The starting design is a 115-residue nanobody directed at a nucleotidyltransferase domain-containing protein from Azospirillaceae. All structures and outcomes here come from computation, with no experiment behind them.

Target sequence: MSWAPDHLPPVTVAARARRREAVVASLREALAHRRPAGVREVVLFGSWARGTFDGRSDIDLLVVTDDDGIAFDVRGLPDAERIDAVVIPAARLAGFLANGHTFYRTAVADGVRIYPSAPHLRGPV

Starting nanobody: QVQLQESGGGLVQPGGSLRLSCAASGSISSKTFLGWYRQPPGKQREWVATIINEDMLLYADSVKGRFAISRDNAKNTVYLQMNDLKPEDTAVYYCNAVNLITSSWGQGTQVTVSS

Residues are numbered sequentially along each chain, without an antibody numbering scheme. The nanobody lies against a helical surface and the strands beside it. Its Phe33, Ile52 and Val98 cover a patch around the target's Leu97, while framework Trp47 rests on the target's Ala90, Ala91 and Ala94. CDR2 reaches the strands, CDR3 meets the target's Arg105, and framework Asp61 forms a salt bridge with the target's Arg40. Each round edits the best design so far, called the parent.

The first round makes Tyr59Gly in CDR2, where the tyrosine's backbone hydrogen-bonds to the target's Arg40. Following this edit, predicted binding is essentially unaltered, and the parent stays. Glycine keeps the bond, and the binder's Leu57 gains contact with the target's His120. The ring seems dispensable, as suits a contact made through the main chain.

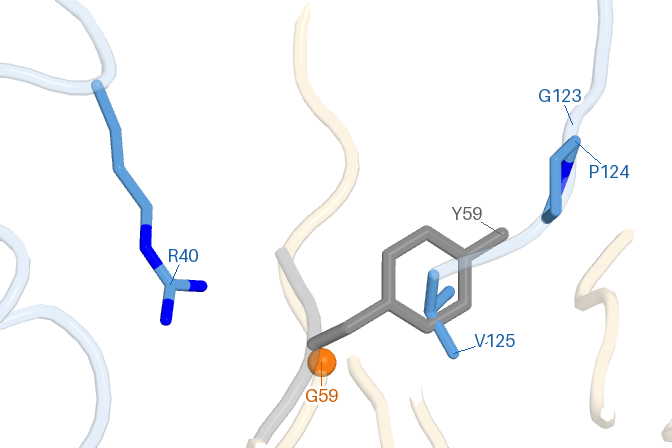
Tyr59Gly near the target's Arg40 and Val125, with the old side chain gray, the new one orange and target residues blue. Only one of the repeated predictions is pictured each time, with dashes for its possible hydrogen bonds; the text counts only contacts that most of the models share.

Next comes Ile101Arg, at a CDR3 position that only grazes the target's Arg105. For this variant, predicted affinity stays level with the parent's, and the edit is not kept. Arginine is just as marginal a contact, probably too peripheral for the like charges to matter.

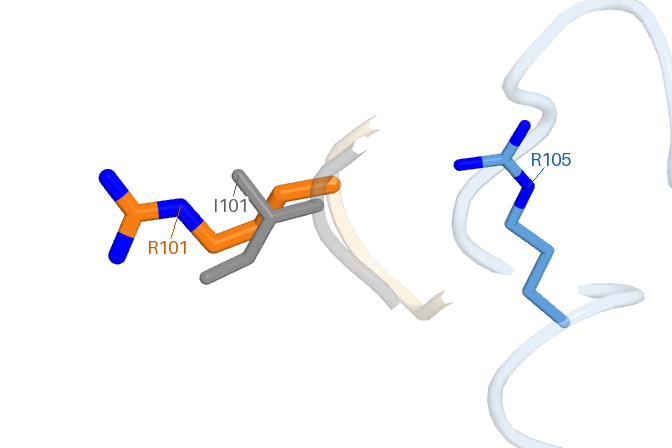
Ile101Arg beside the target's Arg105.

The binder is then changed by Met56Gly, removing a CDR2 side chain that lies against the target's Val43. What follows for modelled binding is impairment, so methionine stays. The variant has no reliable docked position. Glycine both removes nonpolar contact and loosens the loop, and either could be responsible.

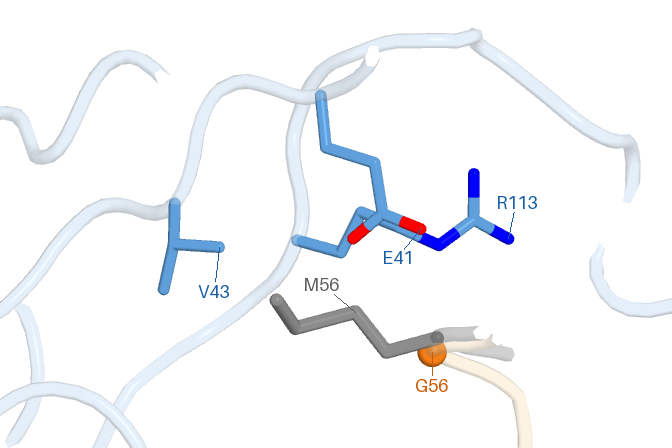
Met56Gly with the target's Glu41, Val43 and Arg113.

Asn53Lys alters a CDR2 residue with no consistent target contact. With lysine in place, predicted binding rises, and this variant becomes the parent. Lys53 packs against the target's Ala109 and hydrogen-bonds to the backbone of Val108, Ala109 and Gly111. Helix ends expose carbonyl oxygens, and lysine's long, positively charged side chain probably reaches them where asparagine cannot.

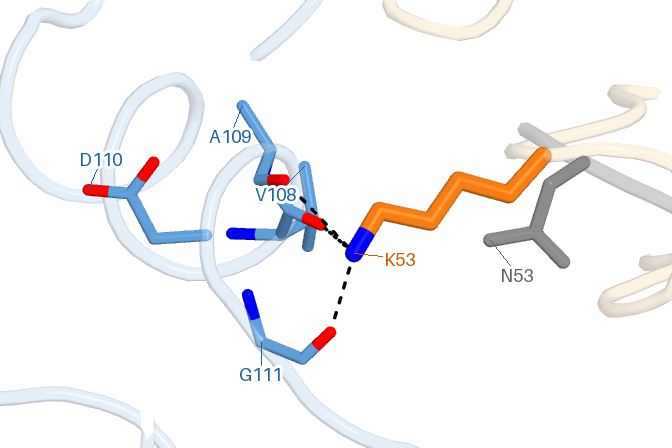
Asn53Lys beside target residues Val108 to Gly111.

The next round pairs Lys53Tyr, at that helix-end contact, with Val98Asp, where the CDR3 valine touches the target's Leu97 and Arg105. Following these edits, predicted binding is greatly reduced, and both are dropped. No dependable pose emerges. Tyrosine lacks lysine's charge, and aspartate puts a charge against a leucine; both are plausible costs, but their shares cannot be separated.

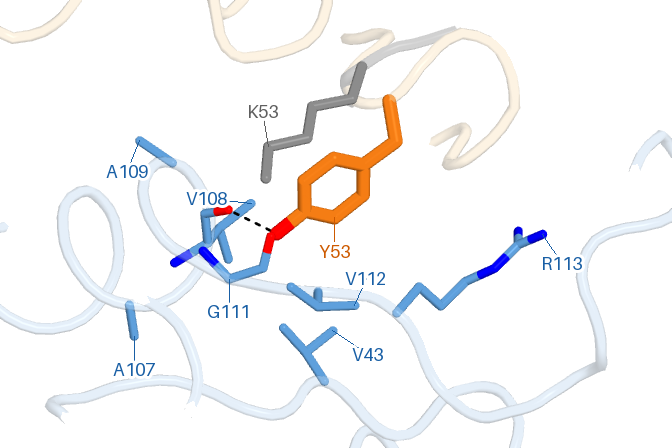
Lys53Tyr with target residues including Val108, Ala109 and Gly111.

Thr32Asn and Ile101Asn come together. The CDR1 threonine has no stable contact, and the isoleucine brushes the target's Arg105. For the double variant, predicted affinity rises, and both edits carry forward. Asn32 lightly meets the target's Ala109, Asn101 still skims Arg105, and the binder's Leu58 now packs against the target's Val64. These modest changes do not clearly explain the gain or assign it to either edit.

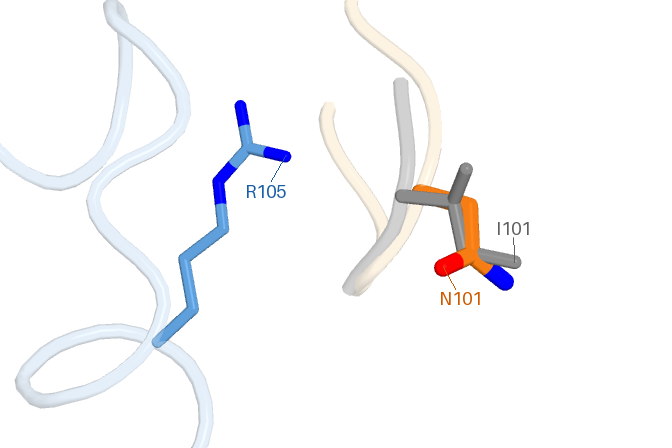
Ile101Asn next to the target's Arg105.

The binder is next changed by Ser103Trp, replacing a CDR3 serine that hydrogen-bonds to the backbone of the target's Ala98. The predicted result is severe impairment, and the parent is retained. Tryptophan loses that bond and makes only glancing contact with the target's Arg105. In this parent, the large ring apparently finds no seat that repays the loss.

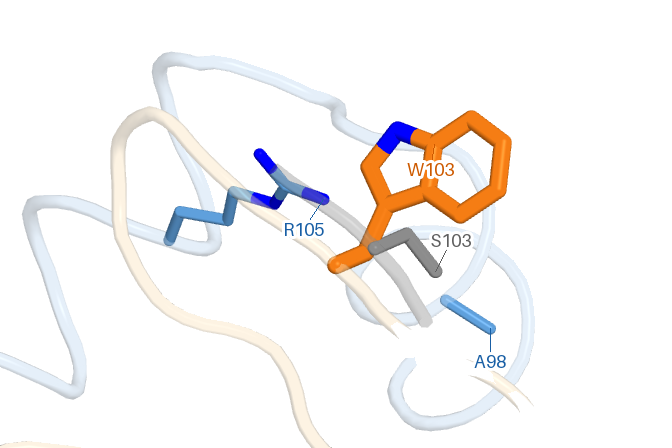
Ser103Trp with the target's Ala98 and Arg105.

Asn99Leu edits a CDR3 residue whose backbone hydrogen-bonds to the target's Arg105. With leucine in place, modelled binding falls, and the edit is discarded. Leu99 holds no lasting target contact, although the binder's Lys53 picks up packing on the target's Ala109. Since the lost bond belonged to the main chain, the nonpolar side chain may act by changing the loop's shape.

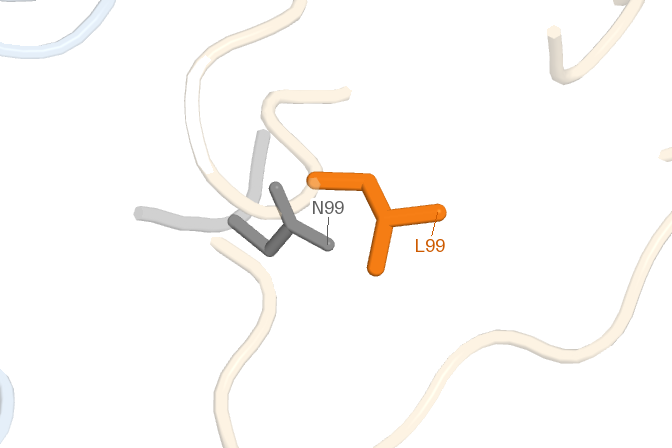
Asn99Leu, with no target residue near enough to be drawn.

Asn99Ser and Asn101Ser revisit that backbone bond and the light touch on the same target arginine. Following the pair, predicted binding is about the same, so the parent stands. Both contacts survive. Taken with the leucine result, this suggests that a small polar residue at binder position 99 supports the loop's shape.

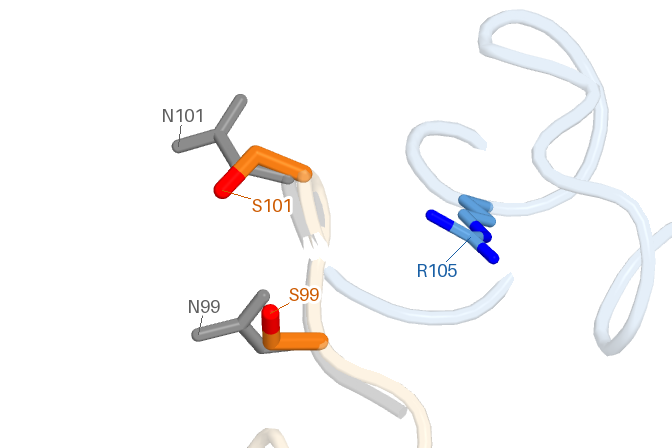
Asn99Ser and Asn101Ser near the target's Arg105.

Another round combines Asp55His, Tyr59His and Ser103Gly. In this parent, Asp55 just reaches the target's Arg113, while Tyr59 and Ser103 bond to its Arg40 and Ala98. For this variant, predicted affinity falls steeply, and none of the edits is kept. His55 grazes the target's Arg113 and His120, and His59 preserves the backbone bond. Gly103 loses contact, and Lys53 gives up its bond to the target's Val108 while gaining packing on Ala109. Losing the serine's bond without replacement is a plausible cost, as is removing an acid near arginine, but neither is isolated.

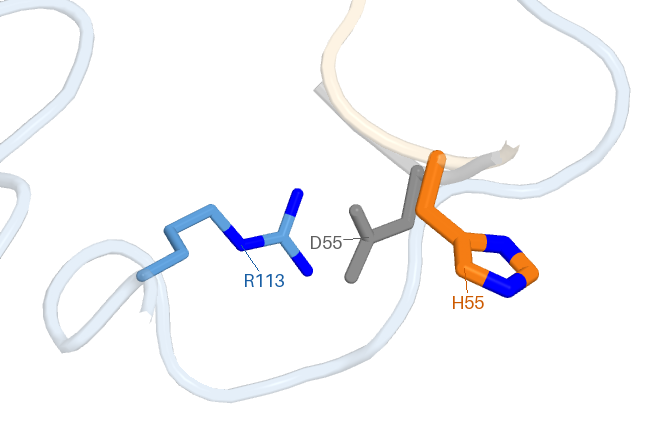
Asp55His beside the target's Arg113.

The binder is changed by Lys31Phe, Leu34Met and Tyr59Gly. Neither CDR1 residue has a regular target contact, and Tyr59 has its backbone bond to the target's Arg40. No net effect on binding is predicted, and the parent continues. Phe31 and Met34 remain off the interface, and Gly59 keeps the bond. The binder's Gly65 and Phe67 gain main-chain hydrogen bonds with the target's Val125, without evident benefit.

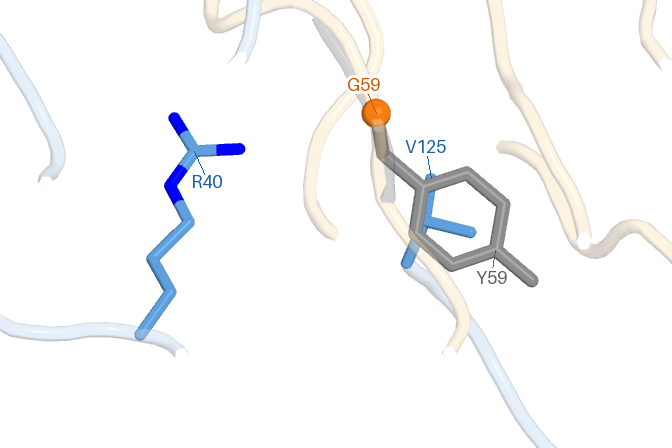
Tyr59Gly with the target's Arg40 and Val125.

Leu34Met, away from the interface, is now paired with Ser103Trp, at the serine bonded to the target's Ala98. With both in place, predicted binding falls sharply, and they are set aside. Trp103 packs against the target's Gly100 and Arg105, and the binder's Tyr37 against Ala98. However, the binder's Lys53, Leu58 and Leu100 lose contacts with the target's Val108, Val64 and Arg105, respectively. Fitting the ring here seems to disturb the wider interface.

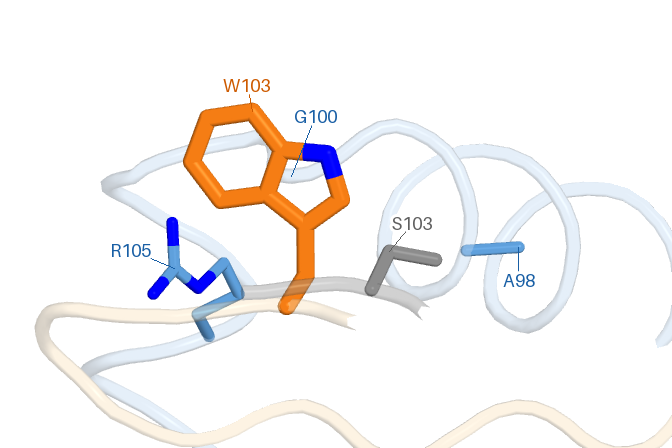
Ser103Trp among the target's Ala98, Gly100 and Arg105.

The following round joins Phe33Ala, Tyr59Gly and Ser103Trp. Phe33 in CDR1 covers the target's Leu97, Arg105, Val108 and Ala109, while Tyr59 and Ser103 hold their bonds to its Arg40 and Ala98. Following these edits, predicted binding is enhanced, and all three enter the parent. Ala33 only brushes the target's Leu97, Gly59 keeps its bond, and Trp103 lies against the target's Asn99, Gly100 and Arg105. The binder's Asn32, Tyr37 and Lys64 gain packing on the target's Ala109, Ala98 and Val125, respectively, while Leu100 loses its packing on Arg105.

Both Trp103 variants that retained Phe33 fared poorly, and the two positions border the same target arginine. Removing one ring may therefore let the other settle. This remains an inference, since Phe33Ala is not tested alone and Tyr59Gly may contribute.

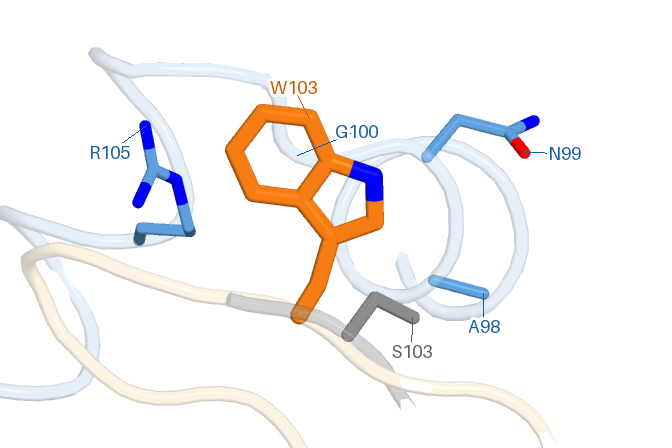
Ser103Trp with the target's Ala98, Asn99, Gly100 and Arg105.

Asp55Ile and Met56Arg alter neighbors in CDR2. Asp55 now bonds through its backbone to the target's Arg113, and Met56 rests on the target's Glu41 and Val43. For this variant, predicted affinity drops far below the parent's, and neither edit stays. No trustworthy pose is found. Arginine may suit the valine poorly despite the nearby glutamate, and isoleucine removes a charge complementary to Arg113; either could contribute.

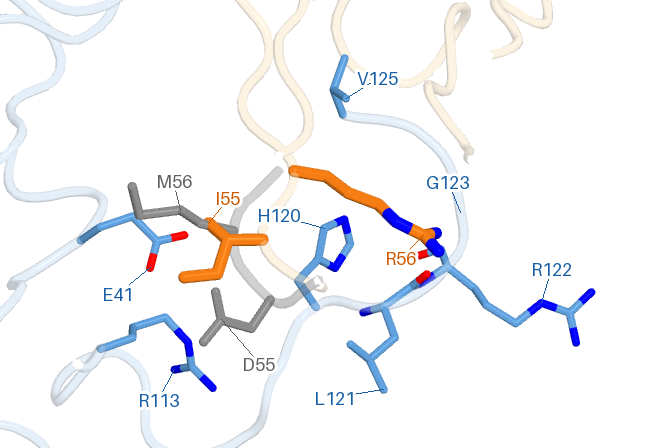
Met56Arg and Asp55Ile laid onto the parent's pose, near target residues including Glu41 and Arg113.

The binder is changed by Ile52Leu, at a CDR2 residue nestled against the target's Leu97 and Val108. Modelled binding is impaired, so isoleucine remains. Leucine keeps only the Val108 contact. The binder's Lys53, Asp55 and Asn96 lose hydrogen bonds to the target's Val108, Arg113 and Ala98, although its Glu54 gains one to Arg113 and its Leu58 packs on Arg40. Because the two side chains are isomers, the position of the branch probably matters for the fit.

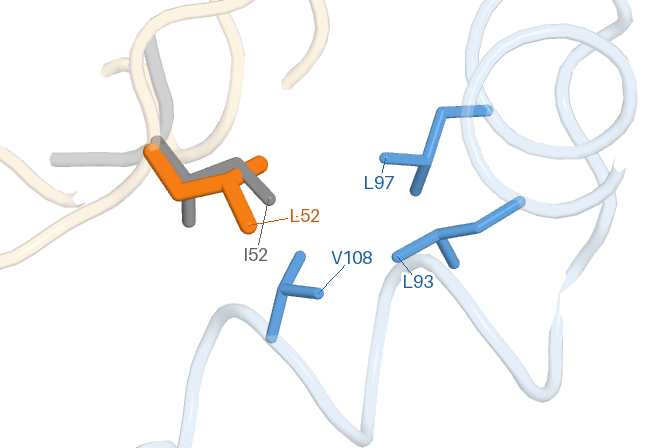
Ile52Leu with the target's Leu93, Leu97 and Val108.

Lys31Phe returns on its own, again replacing a lysine with no settled target contact. With phenylalanine in place, predicted binding rises, and the edit is adopted. Phe31 also stays off the target. The binder's Asp55 trades its backbone bond for a salt bridge with the target's Arg113, while Lys53 and Leu58 gain packing on the target's Ala109 and Arg40. The effect appears indirect and may depend on context, since the earlier combination containing this edit stayed level.

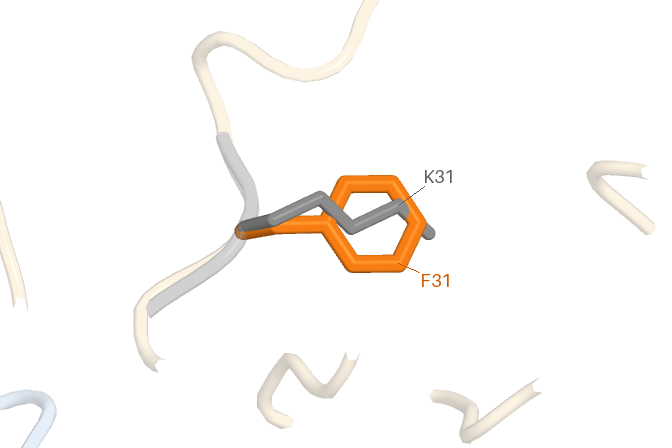
Lys31Phe, with no target residue close enough to be shown.

This variant is the best overall, carrying Lys31Phe, Thr32Asn, Phe33Ala, Asn53Lys, Tyr59Gly, Ile101Asn and Ser103Trp. It is predicted to bind far better than the starting design, with a confidently modelled interface.

Final nanobody: QVQLQESGGGLVQPGGSLRLSCAASGSISSFNALGWYRQPPGKQREWVATIIKEDMLLGADSVKGRFAISRDNAKNTVYLQMNDLKPEDTAVYYCNAVNLNTWSWGQGTQVTVSS

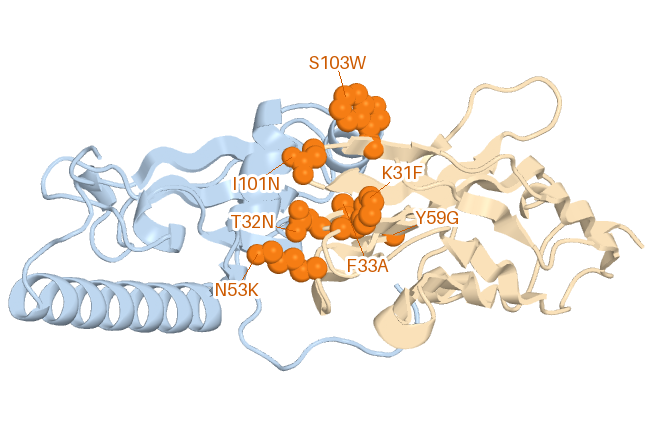
The final complex, with the target pale blue, the binder pale orange and side chains that differ from the start as orange spheres.

Against this target, the predictions favor well-fitted nonpolar contacts bordered by polar ones. On the binder, that means isoleucine at 52 against the target's Val108, valine at 98 against Leu97, and methionine at 56 over Val43. Lysine at 53 suits the backbone at the helix end, and aspartates at 55 and 61 complement the target's Arg113 and Arg40. Framework Tyr37 and Trp47, never edited, cover the alanine-rich helix.

Binder position 99 appears to need a small polar residue, whereas 59 and 101 tolerate varied side chains. Position 103 is favored either as a hydrogen-bonding serine or as tryptophan accompanied by Ala33 and Gly59. The predictions argue against Trp103 alongside Phe33, leucine at 52 or 99, and glycine at 56. Less certainly, because the edits came in groups, they also discourage charged residues at 56 or 98 and the removal of Lys53 or Asp55.